# Minibinder mutations against a Deinococcus RimJ/RimL N-acetyltransferase

The surface covered by this binder is mostly helical, with a strand and a loop contributing at its edge, and it mixes small hydrophobic patches with polar and charged side chains. It belongs to a Deinococcus protein N-acetyltransferase of the RimJ/RimL family. The binder is an 89-residue helical miniprotein. All structures and binding effects described here were computed, and none was measured.

Target sequence: MTLNPTHLPVPTELVTPRFALRRQQLTDNAVDYDAVMDSQGDLRIWSDSTWPEDTFTLKENAQDLAMHIGEHDRDEAYGFSIFSADQGQFLGSLYVNQVAPFIDNYRTDSQTAERLKQVDARVEYWLRRGVDRAFEMEFLRAVQAWMVEAWWFQRVAFGSRRGMHEQRGRYEAAGMTELAQLIAKEGERRFHFHT

Starting binder: MKIRKIAKEVIENSESLTDEEKEKLKELLENENVLKNLLMIADEADSDEEVEKYGGLLFESAGIDLGDKHIDFLQEIREKYKEWKKKNK

Structure prediction before any mutation:
Amino acid sequence: MTLNPTHLPVPTELVTPRFALRRQQLTDNAVDYDAVMDSQGDLRIWSDSTWPEDTFTLKENAQDLAMHIGEHDRDEAYGFSIFSADQGQFLGSLYVNQVAPFIDNYRTDSQTAERLKQVDARVEYWLRRGVDRAFEMEFLRAVQAWMVEAWWFQRVAFGSRRGMHEQRGRYEAAGMTELAQLIAKEGERRFHFHT
Amino acid sequence: MKIRKIAKEVIENSESLTDEEKEKLKELLENENVLKNLLMIADEADSDEEVEKYGGLLFESAGIDLGDKHIDFLQEIREKYKEWKKKNK
């Protein structure tokens, strides 16, 4: 399955006075890994998993980046590294992902599946520990505009997991509402779509 | 960093790299992120297949095309790094 069935030009960057996004590259591995390991608690909430474990390695991070780069090359998903505007500091990652294959991993009733048909892509991102709240809101609003202005999607939804209460507050402050929520087949995991 | 010195030595002694390739590679070794990835490849790769995979992505990210030569280049660096590490443990 593909995000780009008509082979349109994929946006390669978003540049603002405060930050820049560009495609993930393996040369990002070391600064990406440092940010991941500096943000362990927040990322375990973001992923709703044990990742990153205390034993997570630079090589394992390279494996993750290589996977994302491959998905990007095949239009299966798109991964971007986030940098400060001067590009001296790595700030996090943003992913543009498919919806349909993702929801197959959850319990999904027909009403929820119908609501999610209007969503062409799901956007998820994390920002490293230490980024201030004003920056977080400015980043979100810029990405919202970018998804509308630079991409071919009619509608995108922003994703969040079970413990991401502050992030959902930010989505709502940016004018979004919750469209749907997915419930794990087992356990307590949930995934929320805001648009 | 010891990995930078080893890599420079491999570049200088290479009979298969062109002068242009040698110059590009020497410039690349001044990039700290490249050196950290090169160290990861030299010290942590578990197979020749991993060296080829991560080496390929590293040079692609850096915009350098060595063709098939990148495999031999990285393996020589890996071997020399492991020899140095044994002597210094």

In the starting model, the binder's third and fourth helices lay across two stretches of the target, one around L26 to A30 and the other around K59 to A66. Each mutant was compared with the parent, meaning the best design up to that point. Mutations always refer to binder positions.

## 1. M40F

Binder M40, on the third helix, packed against target K59 and A62. With phenylalanine in its place, predicted affinity was far lower, and the starting design remained the parent.

The mutant could not be placed reliably on the target, so its contacts were unknown. Methionine is unbranched and can bend to follow a surface, whereas a rigid ring probably needed more room than this spot offered.

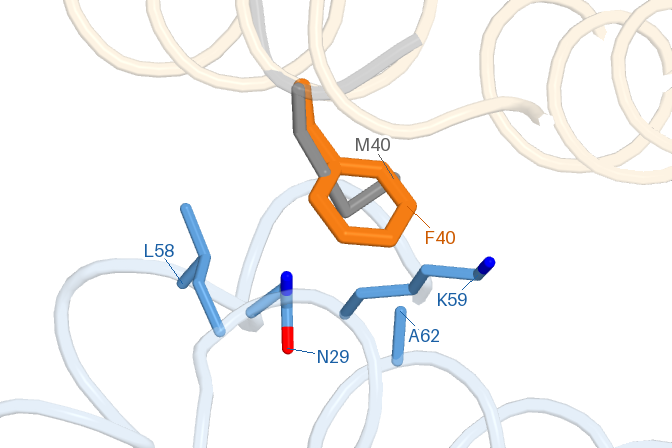
M40F laid onto the parent's pose near target N29, L58, K59 and A62, with the old side chain in gray, the new one in orange and target residues in blue. Each close-up shows one of several predicted models, with close polar atoms joined by dashes; a bond that most other predictions lack is treated as absent in the text.

## 2. E44Y

Binder E44, at the end of the third helix, packed against target K59 and made a hydrogen bond to it through the backbone. The tyrosine mutant scored far below the parent in the prediction and was dropped.

No dependable binding mode emerged. A backbone hydrogen bond can in principle survive a side-chain swap, so the likelier causes were the bulk of the ring and the loss of negative charge beside the lysine.

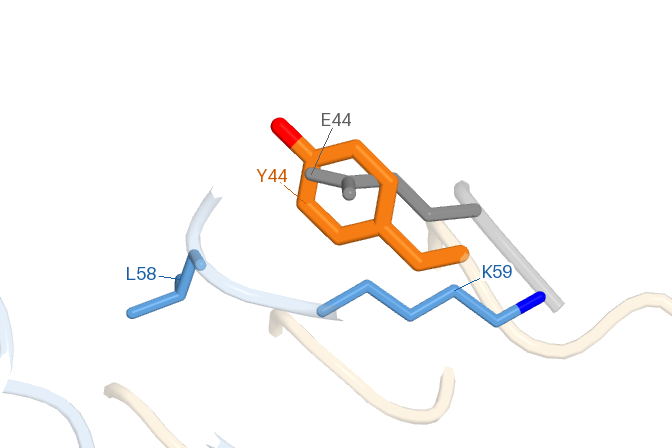
E44Y with target L58 and K59.

## 3. N37D

On the third helix, binder N37 hydrogen-bonded to target N29 and to the backbone of target L26. Changing it to aspartate strengthened the modelled interaction, and N37D was carried forward.

D37 packed against target L26 and made neither of the earlier hydrogen bonds. Aspartate keeps the shape of asparagine but exchanges a hydrogen-bond donor for a negative charge. The contacts did not explain the gain, though they suggested that those bonds were dispensable.

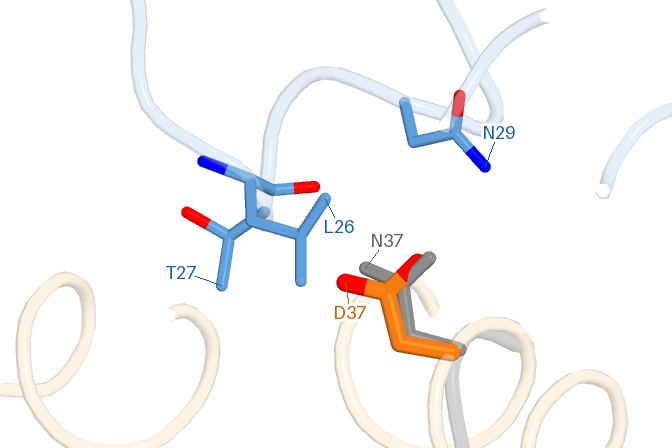
N37D with target L26, T27 and N29.

## 4. L58N

Binder L58, on the fourth helix, only grazed target L26 and T27. The predicted effect of asparagine here was strongly negative, and the parent was kept.

The model did not settle on a trustworthy complex. Since the leucine made so little contact with the target, its main role may have been hydrophobic packing that supported the binder's helices. Asparagine is polar and a poor helix former, so it would serve that role badly.

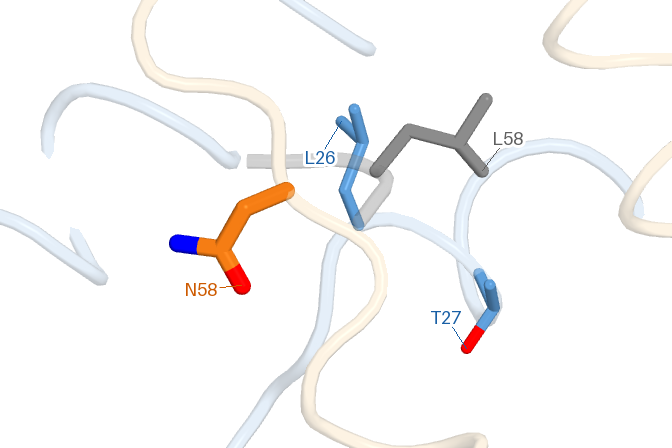
L58N superimposed on the parent's pose, beside target L26 and T27.

## 5. Y54F

Binder Y54, on the fourth helix, rested against target A62. Removing its hydroxyl to give phenylalanine raised predicted affinity, and this mutant became the parent.

F54 packed against target K59 and Q63 as well as A62. A hydroxyl is costly to bury without a partner, and losing it probably let the ring sit more snugly against the alanine and the nonpolar parts of its neighbors.

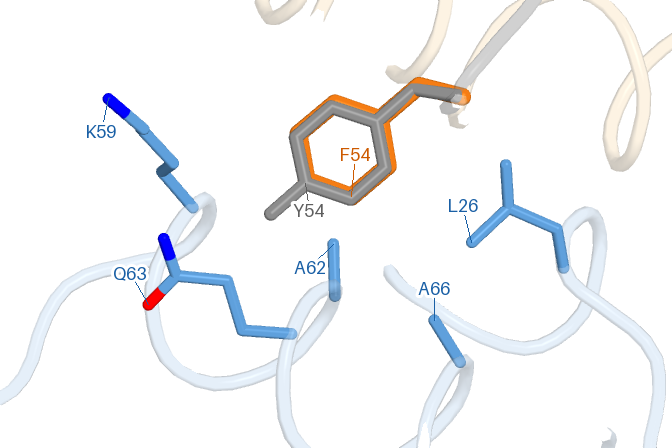
Y54F among target L26, K59, A62, Q63 and A66.

## 6. M40F

In the parent carrying N37D+Y54F, binder M40 touched target L58, K59 and A62. Phenylalanine in this background made the modelled interaction much weaker, and methionine stayed.

As in the first mutant, the position of the binder was uncertain. Seeing this in two backgrounds supported the idea that the space beside target A62 suited a slender, flexible chain better than a ring.

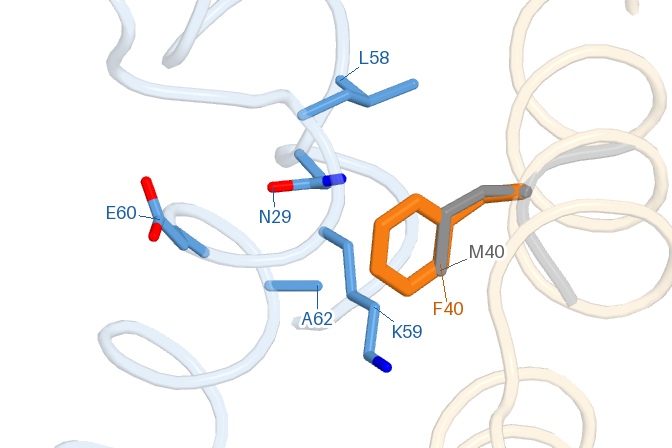
M40F overlaid on the parent's pose, with target N29, L58, K59, E60 and A62.

## 7. L58R

Binder L58 still made only glancing contact with target L26 and T27. Arginine at this position was expected to hurt binding severely and was not adopted.

The prediction gave no reliable arrangement of the two proteins. Arginine forms helices readily, so helix propensity alone could not account for both this result and L58N. The simpler inference was that the site needed a nonpolar side chain.

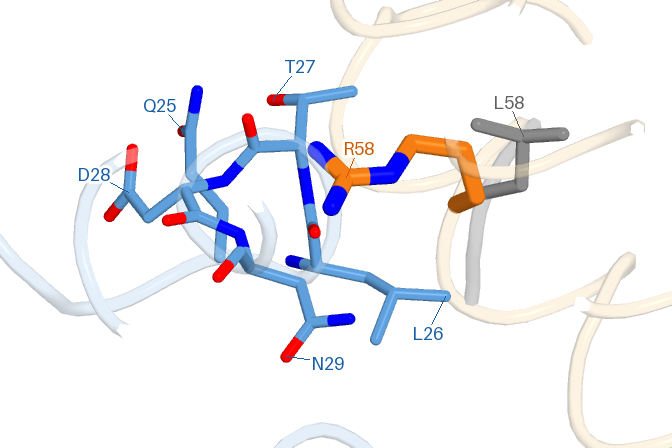
L58R placed on the parent's pose, near target Q25, L26, T27, D28 and N29.

## 8. V34A

Binder V34, early in the third helix, brushed target T27. The predicted effect of trimming it to alanine was positive, and V34A joined the parent.

A34 touched T27 just as lightly, so no new contact accounted for the improvement. Alanine favors helices more than the β-branched valine does, and it may have steadied the helix that carries binder D37 and M40.

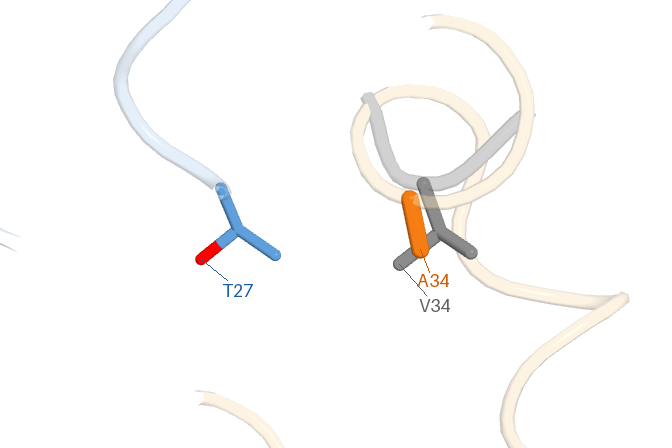
V34A beside target T27.

## 9. K26R

Binder K26 sat on the second helix and had no consistent contact with the target. With arginine there, predicted affinity was essentially unchanged, and the lysine was retained.

The arginine found no lasting partner on the target either. Exchanging one long, positive side chain for another away from the interface presumably altered little that mattered.

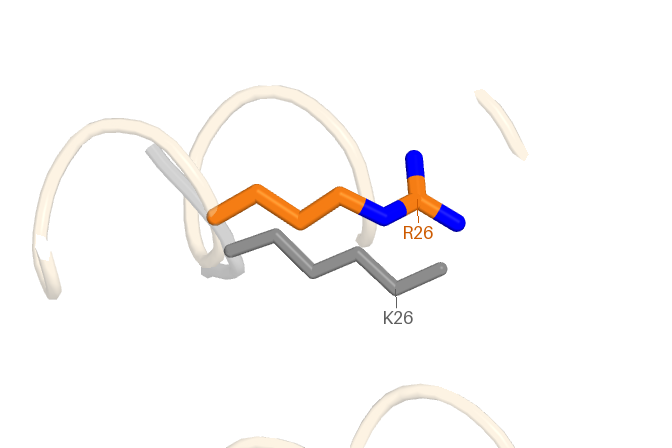
K26R, with no target residue near enough to be drawn.

## 10. E60R

Binder E60, on the fourth helix, lay close to target D73, which carries the same negative charge. The arginine mutant scored above the parent in the prediction and replaced it.

R60 formed a salt bridge with D73, turning a likely repulsion into an attraction. It also came near the positive target R23, but the favorable pairing apparently outweighed that cost.

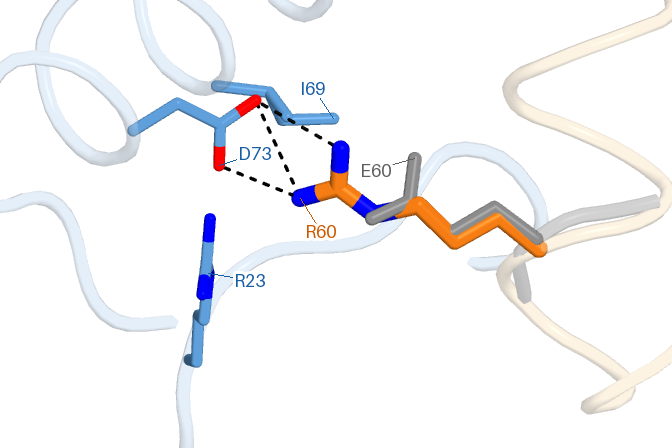
E60R with target R23, I69 and D73.

## 11. A45P

Binder A45, in the loop between the third and fourth helices, made light contact with target K59. Proline lowered predicted affinity, so the parent did not change.

P45 kept the same faint contact, which left the loss unexplained by the interface alone. Proline restricts the backbone and lacks an amide hydrogen. It may have strained the loop between binder E44 and D46, both of which engaged K59.

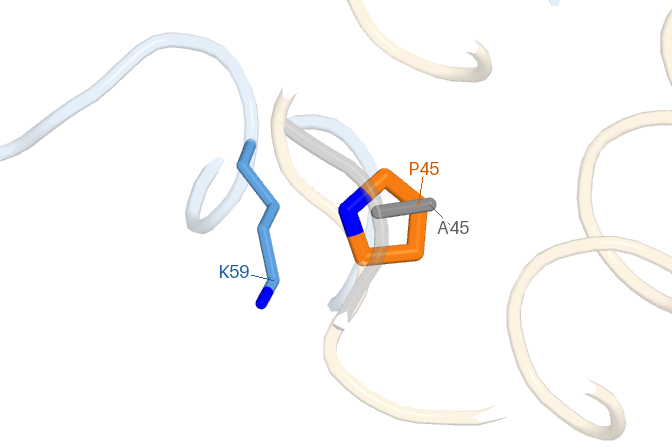
A45P next to target K59.

## 12. L57Y

On the fourth helix, binder L57 packed against target L26 and A66. The modelled interaction became much weaker with tyrosine, and the mutation was discarded.

Y57 kept both contacts and also reached target I69, so touching more of the target was no guarantee of a better fit. The larger ring probably crowded a spot suited to leucine, and it brought a polar hydroxyl toward a hydrophobic patch.

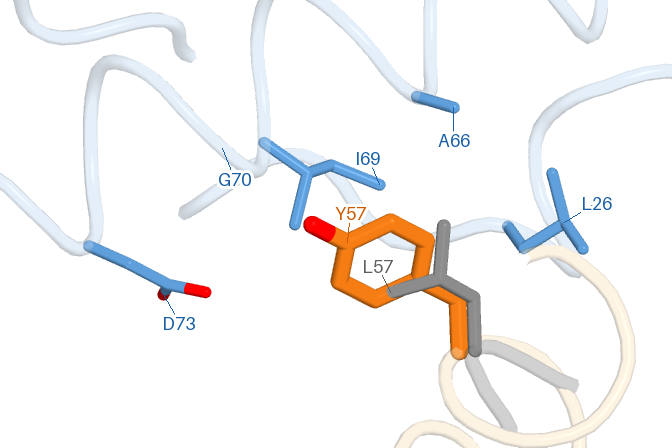
L57Y with target L26, A66, I69, G70 and D73.

## 13. L58V

The parent's L58 lay at the margin of the interface, just reaching target L26 and T27. Valine scored about level with it in the prediction, and the leucine stayed.

V58 packed against target L26, and binder M40 gained a contact with target L58, but neither brought a predicted benefit. Set beside the asparagine and arginine mutants, this suggested that nonpolar character mattered more here than exact shape.

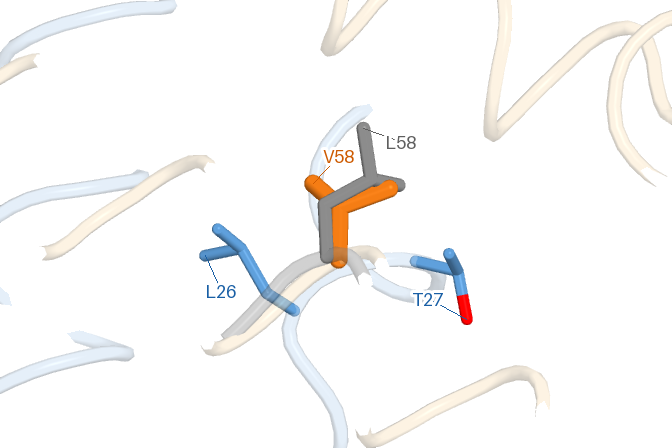
L58V beside target L26 and T27.

## 14. L57R

Binder L57 bridged the two stretches of the site through target L26 and A66. Substituting arginine had a large negative predicted effect, and the parent was retained.

No credible docked structure resulted. Arginine would have pushed a long, charged side chain onto a nonpolar patch. Together with L57Y, this pointed to a need for a hydrophobic residue of moderate size.

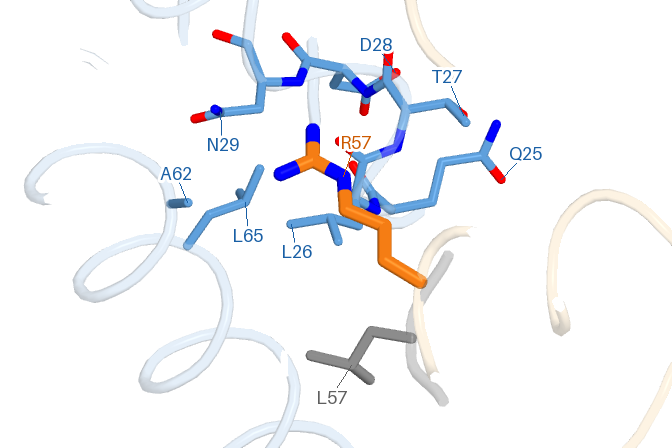
L57R laid onto the parent's pose, with target residues including L26, T27, N29, A62 and L65.

## 15. A45K

The loop residue A45 of the binder only skimmed target K59. Lysine here was expected to hurt binding greatly, and alanine was kept.

The complex could not be modelled with confidence. A positive charge beside target K59 would probably repel it and compete for the binder's nearby acidic residues. With proline also unfavorable, the loop seemed to prefer a small, neutral residue that left the backbone unconstrained.

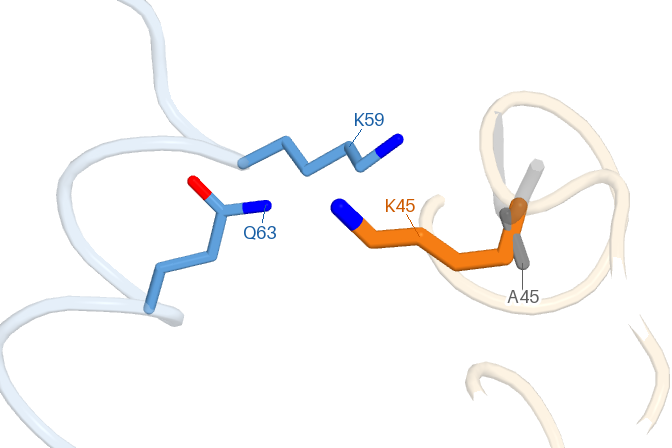
A45K overlaid on the parent's pose, near target K59 and Q63.

## The final design

The best design was V34A+N37D+Y54F+E60R. Its predicted affinity was far higher than that of the starting binder, and its interface was modelled with confidence.

Final binder: MKIRKIAKEVIENSESLTDEEKEKLKELLENENALKDLLMIADEADSDEEVEKFGGLLFRSAGIDLGDKHIDFLQEIREKYKEWKKKNK

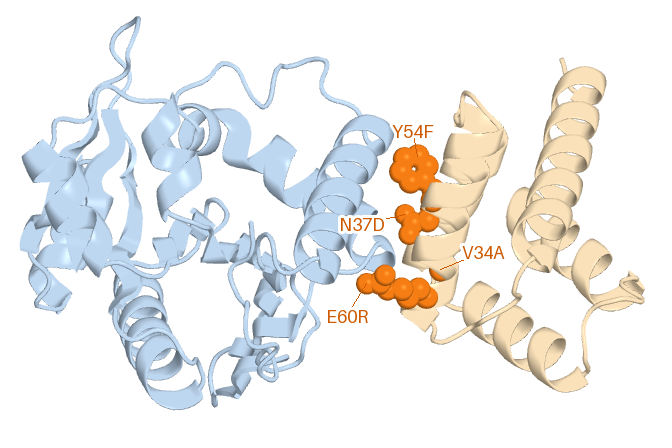
The whole final complex, with the target in pale blue, the binder in pale orange and the side chains that differ from the start as orange spheres.

## What this target wants from a binder

The predictions favored a closely fitted hydrophobic center over target L26, A62 and A66. Binder position 40 did best with flexible methionine, position 54 with an aromatic ring lacking a hydroxyl, and position 57 with leucine. Binder position 58 accepted leucine or valine, probably as support for this center.

Around it, the models favored complementary charge. Target K59 formed salt bridges with binder D46 and E50 and a hydrogen bond with the backbone of binder E44, while target D73 paired with arginine at binder position 60. Aspartate at 37 and alanine at 34 were also preferred, for less clear reasons. In the final model, binder S61 hydrogen-bonded to the backbone of target L26 and T27, and binder K36 packed against target A30. Binder positions 36, 46, 50 and 61 were never varied, so their importance was inferred from contacts alone.

The predictions argued against aromatic rings at binder positions 40, 44 and 57, polar or charged side chains at 57 and 58, and proline or a positive charge at 45, next to target K59.